Designing a Minibinder Against a Tail Assembly Chaperone

This site on the tail assembly chaperone posed a problem of mixed chemistry. Leucine, isoleucine and methionine lay among arginines and acidic residues, so a binder had to cover greasy surface while accommodating charges of both signs.

Target sequence: MAASKKQKRDRRVKLAEFRVQAIESEGALSSLEIEADNGEVFVIPHPLMLNDEEQERIEKHNRGDGLDREQLFDENGEPMKDLAGNPMTRIVEPHKINGVECPPAVVRSAIAIMGEETYARFKAAGGHANDVQLAWNYLVATIKEREEEDPNS

Starting minibinder, 71 residues: QKEEEYEELEELKEYLEELVEELEYLMEEIERKESTNDGNDDEVRKLYEIVVEIYRFLMKKYEEVEEYLDQ

Modelled complex:
Amino acid sequence: MAASKKQKRDRRVKLAEFRVQAIESEGALSSLEIEADNGEVFVIPHPLMLNDEEQERIEKHNRGDGLDREQLFDENGEPMKDLAGNPMTRIVEPHKINGVECPPAVVRSAIAIMGEETYARFKAAGGHANDVQLAWNYLVATIKEREEEDPNS
Amino acid sequence: QKEEEYEELEELKEYLEELVEELEYLMEEIERKESTNDGNDDEVRKLYEIVVEIYRFLMKKYEEVEEYLDQ
């Protein structure tokens, strides 16, 4: 069989091309471009296109880092402690930072995704935090599954 | 017979430790969901309160067993 070298596969990929190709080969988009009415374009990346710093920023938001916490007490009014003996706490509701009620979680999430300065420009151009959530929902949807559910097949 | 009682209590202590650790993890996961869901979901809040009550009960039992074994 003269094709033995033909069967060897290239085990090397270029990093920048790999990310985009991996996402788009599954029928998803690597980013969504949102053009505001003033003509300014905002790019919302697919979650898999996030760098480590962006990912960490979003994970800190998801954990509630920086939100005020309060101590838990048992039925006798004594402080609750975990198995290691540390005081147990919970996030204060409504959510606060240093005693001040903070923006809704959807707004904080949009800021975590876009960054504070980019979100401020997006908002000034008429954008809302819900638009960012809709963009991410759209990006993570699988176009491949919708095509496979053709009613005539 | 006294030795059998201590062995059974040690096994109970270990089981309670496992349950308490799982509840601690669950409480953390519920808070994570709540922080990304605006913190206004009454059903999630009710679930969290139920888990805390179960935790109180199991932790109290763990402490009673531990105290008895330390005597």

Every structure and binding effect described here was predicted by computation, not measured. Each variant was made from the current lead and replaced it only if predicted to bind better.

1. M59F enlarged a methionine on binder helix 2 that rested against target L83. In comparison to the starting design, the variant showed no change in predicted affinity. The ring also reached target K81 and D82, and binder Y55 gained a hydrogen bond to the K81 backbone, without evident benefit.

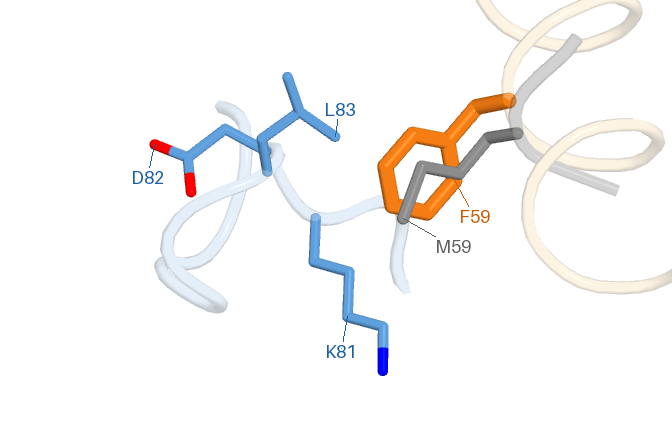
M59F is shown with the old side chain gray, the new one orange, and target K81, D82 and L83 blue. Dashes in these pictures mark polar contacts in a single prediction; only those that persist from model to model count as bonds in the text.

2. G39S altered a glycine in the binder's loop that had no stable target contact. With this substitution, the current lead was predicted to be matched. Serine found no lasting partner either, which probably explained the indifference.

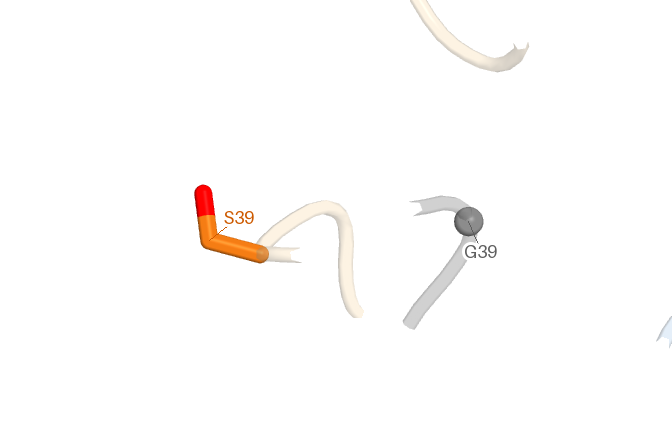
G39S is shown with the old binder laid onto the new pose and no target residue near enough to draw.

3. E31L replaced a glutamate on binder helix 1 that formed a salt bridge with target R69, lay against target I91 and hydrogen-bonded to its backbone. Judged against the current lead, it conferred greatly diminished predicted binding. The variant could not be placed reliably on the target. Leucine's side chain can make neither polar interaction, suggesting that these anchored the interface.

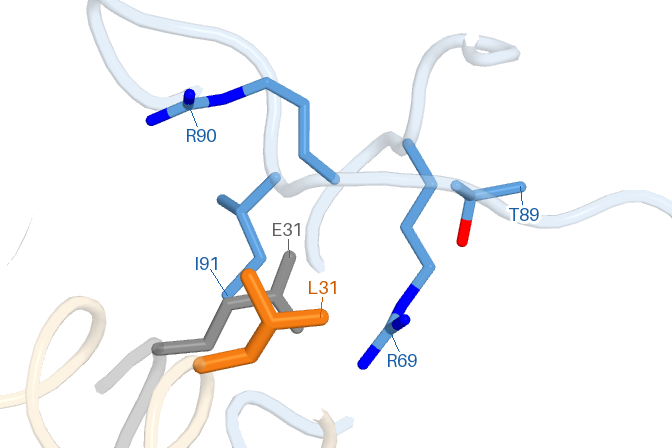
E31L is shown with target R69, T89, R90 and I91.

4. E21D shortened a glutamate on binder helix 1 that leaned on target L83. The binder was expected to hold the target about as tightly. Aspartate only grazed L83, and binder E24 lost its hydrogen bond to that residue's backbone, so neither contact appeared essential.

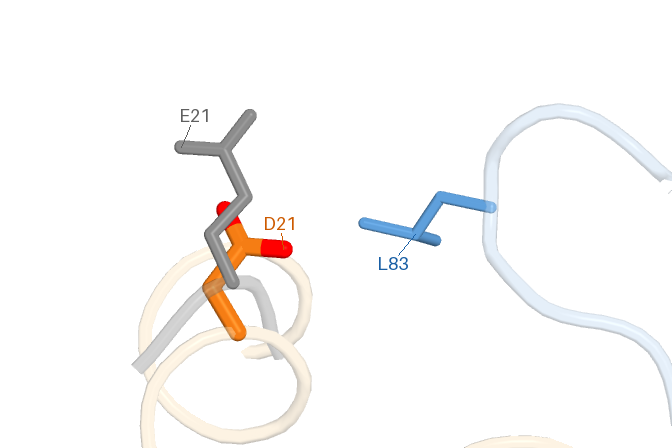
E21D is shown with target L83.

5. E31D shortened the binder glutamate that engaged target R69 and I91. Carrying it, the binder was predicted to bind better and became the current lead. Aspartate kept the salt bridge and both interactions with I91 while adding contact with target R90. Binder D38 gained a salt bridge to target R108, and binder Y55 a hydrogen bond to the target K81 backbone, although binder S35 lost its bond to the target N62 backbone. The shorter acid may have let the binder settle closer with its anchor intact.

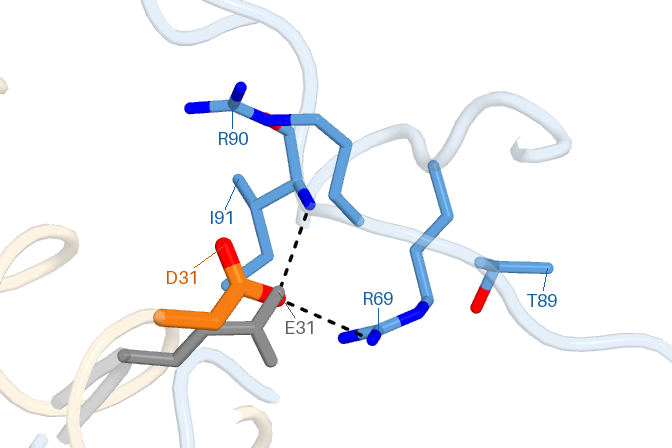
E31D is shown with target R69, T89, R90 and I91.

6. M27E and D31Q came together on binder helix 1, where M27 touched target M88 and D31 engaged target R69, R90 and I91. Compared with the current lead, the variant showed a large loss of predicted affinity. No trustworthy binding arrangement emerged. Placing a charge against methionine and removing the charge facing R69 could each have hurt, but their effects were not separated.

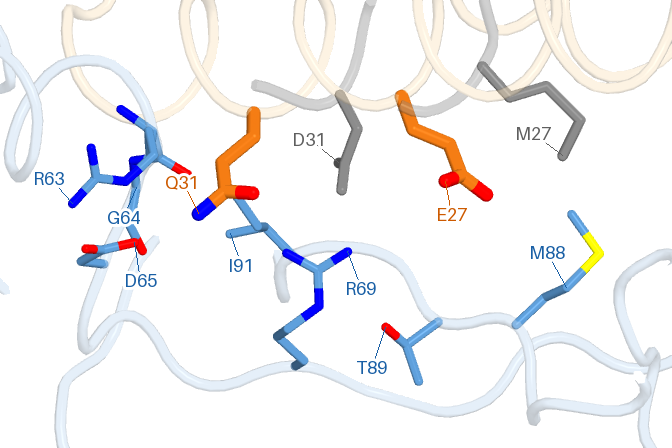
M27E and D31Q are shown laid onto the earlier design's pose, near target residues including R69, M88 and I91.

7. T36L replaced a threonine on binder helix 1 that sat against target H61 and N62. With leucine there, the current lead was matched in the prediction. The same neighbors remained in contact, suggesting that the threonine hydroxyl was dispensable.

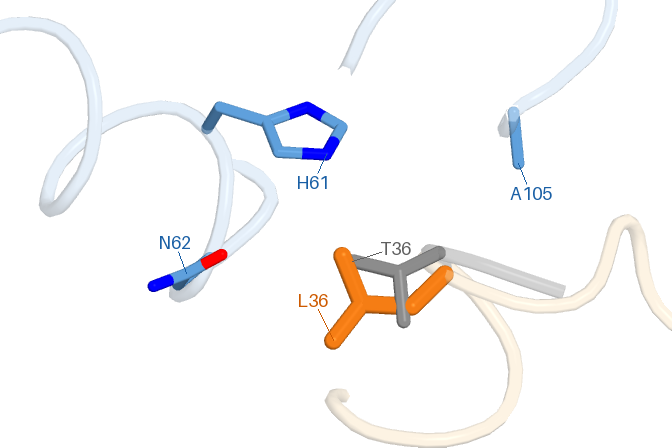
T36L is shown with target H61, N62 and A105.

8. Y48A removed a ring on binder helix 2 that lay against target R90. Judged against the current lead, it conferred diminished predicted binding. Alanine made no lasting contact, and binder D31 lost both its R90 contact and its hydrogen bond to the target I91 backbone. Binder R32 also left target R63, while binder S35 regained its bond to target N62. The tyrosine probably supported the neighboring anchor as well as covering the arginine.

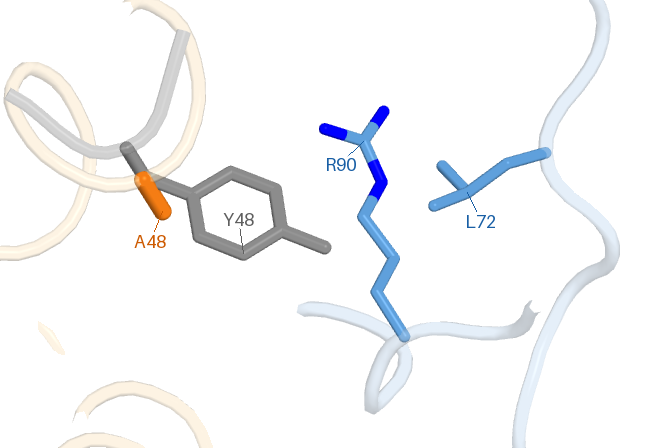
Y48A is shown with target L72 and R90.

9. T36W and G39S changed the binder threonine beside target H61 and N62 and the loop glycine that now brushed target E93. Carrying both, the binder was predicted to bind worse than the current lead. W36 lay against target A105, S39 had no stable partner, and binder D38 lost its hold on target A105 and R108. The bulky ring may have displaced D38, since G39S had been neutral earlier, but T36W was never tried alone.

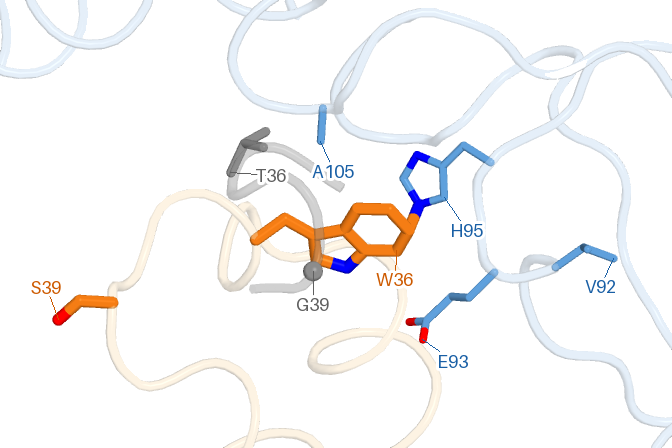
T36W and G39S are shown with target V92, E93, H95 and A105, the old binder laid onto the new pose.

10. E49M replaced a glutamate on binder helix 2 that formed a salt bridge with target R90. In comparison to the current lead, computed affinity was essentially unchanged. Methionine made no persistent contact. The bridge apparently contributed little, as often happens when water competes for both charges.

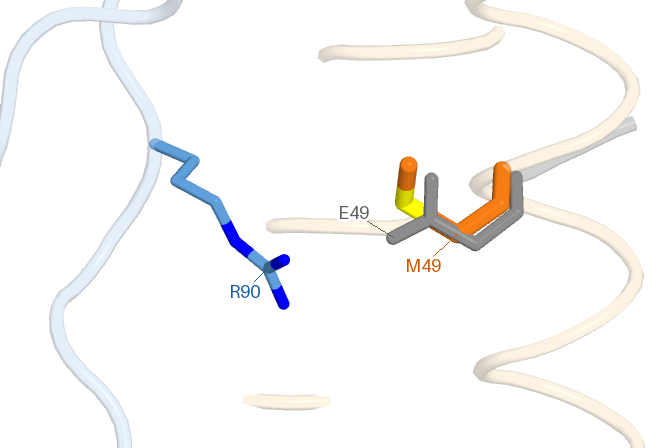
E49M is shown with target R90.

11. T36N put an amide in place of the binder threonine touching target H61 and N62. The variant was expected to match the current lead. Asparagine hydrogen-bonded to H61, yet fared like threonine and leucine, so polarity seemed unimportant here among modestly sized side chains.

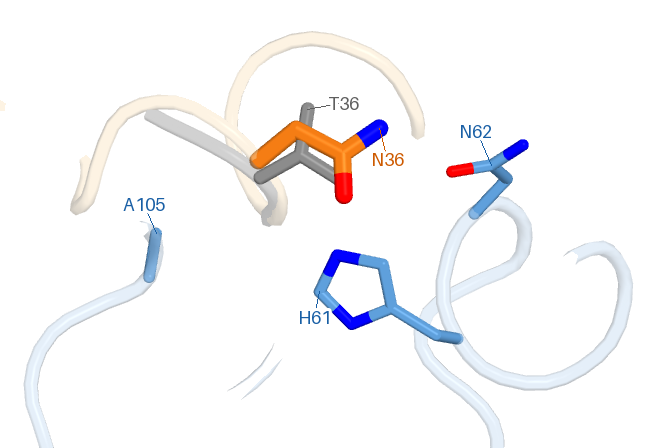
T36N is shown with target H61, N62 and A105.

12. D38W replaced the binder's loop aspartate that touched target P104 and A105, hydrogen-bonded to the A105 backbone and paired with target R108. Judged against the current lead, it conferred no appreciable change in modelled binding. Tryptophan instead met target V106, S109, I113, V132 and Q133, while binder S35 gained contact with target I91. New packing may have offset the lost polar interactions.

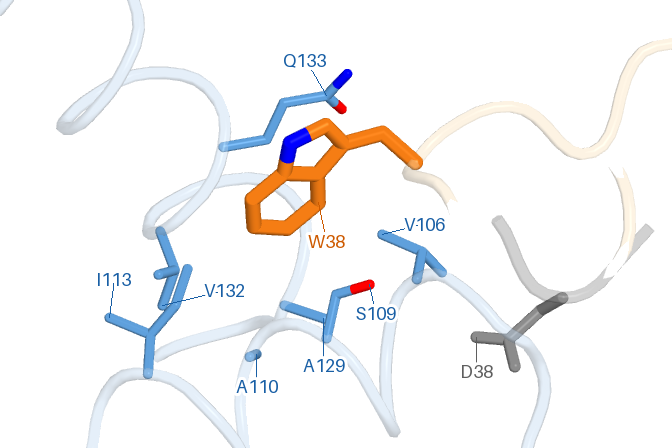
D38W is shown near target residues including V106, S109, I113, V132 and Q133, the old binder laid onto the new pose.

13. S35Q lengthened a serine on binder helix 1 that only skimmed the target around H61, N62, I91 and R108. By prediction, it left binding about as tight. Glutamine hydrogen-bonded to R108 and the H61 and N62 backbones, and nestled against target G64, L67, I91 and H95. Binder D31 and E34 gained salt bridges to target R90, while binder T36 lost contact with H61. These richer contacts did not explain the flat outcome.

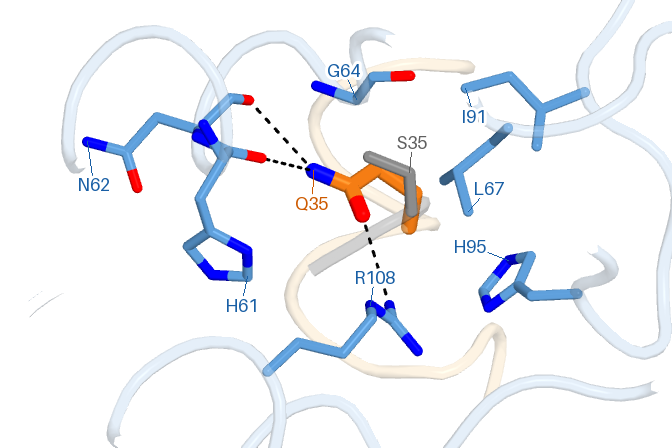
S35Q is shown with target H61, N62, G64, L67, I91, H95 and R108.

14. R32A trimmed an arginine on binder helix 1 that rested against target R63. Carrying it, the binder was predicted to bind better, and it joined E31D in the current lead. Alanine still touched R63, and binder E34 gained a salt bridge to target R90. The likely benefit was keeping the contact without holding two positive charges together.

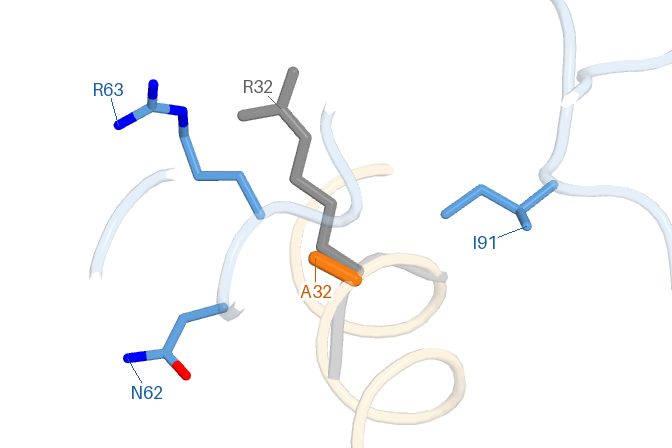
R32A is shown with target N62, R63 and I91.

15. M59F returned on the new lead, where binder M59 made only glancing contact with target K81, D82 and L83. In comparison to that lead, predicted affinity was about the same. The ring settled against D82 and L83, while binder E34 lost its bridge to target R90. Extra bulk here again seemed to offer no net benefit.

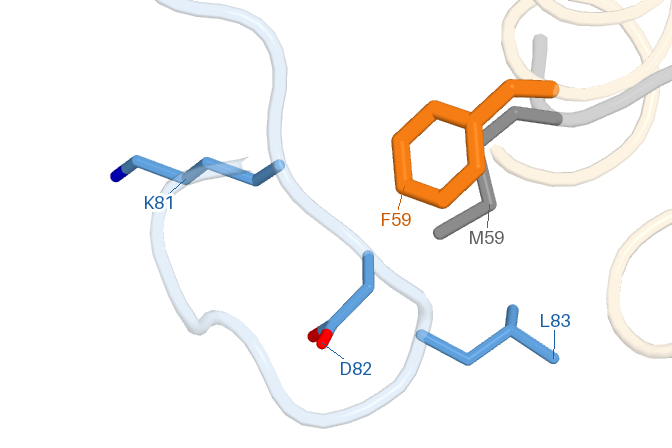
M59F is shown with target K81, D82 and L83.

16. E24K and E34L replaced two glutamates on binder helix 1. E24 lay against the like-charged target D82 and hydrogen-bonded to the target L83 backbone, while E34 paired with target R90 but sat near the acidic target E93. With both substitutions, the current lead was predicted to be outperformed, and both were kept. K24 formed a salt bridge with D82 and lay against it and target M88, whereas L34 only brushed target E93 and H95. Relief of repulsion plausibly helped at either position, though neither substitution was tested alone.

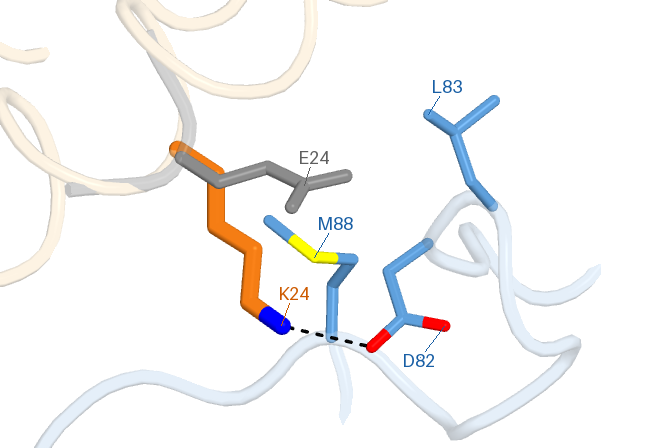
E24K is shown with target D82, L83 and M88.

The best design overall carried E24K, E31D, R32A and E34L. It was predicted to bind far better than the start, with a confidently modelled interface.

Final sequence: QKEEEYEELEELKEYLEELVEELKYLMEEIDAKLSTNDGNDDEVRKLYEIVVEIYRFLMKKYEEVEEYLDQ

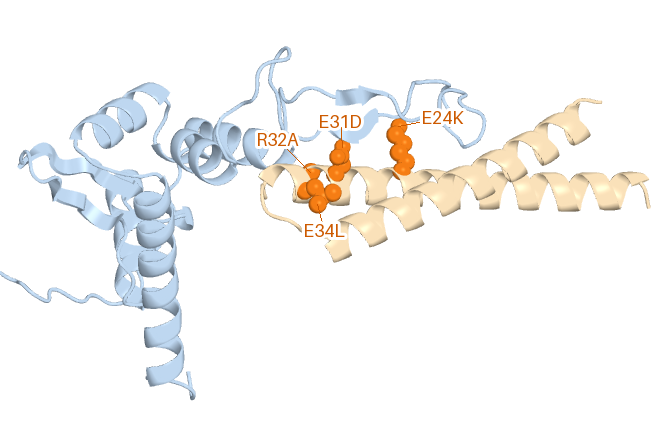
The final complex is shown with the target pale blue, the binder pale orange and the substituted side chains as orange spheres.

The predictions favored an acid at binder position 31, preferably aspartate, facing target R69 and the I91 backbone, supported by tyrosine at 48 against target R90. They also favored designs with fewer like-charge encounters: alanine at binder 32 beside target R63 and, as a pair, lysine at 24 beside target D82 with leucine at 34 near target E93. Binder M27, V52, Y55 and Y62 covered the target's greasy M80, L83 and M88, although their individual contributions went untested.

Binder positions 21, 35, 38, 39, 49 and 59 tolerated the single substitutions tried, as did 36 with modestly sized side chains, and extra contacts alone did not ensure better predicted binding. The changes to avoid, by these predictions, were leucine at 31, alanine at 48, M27E combined with D31Q, and T36W combined with G39S.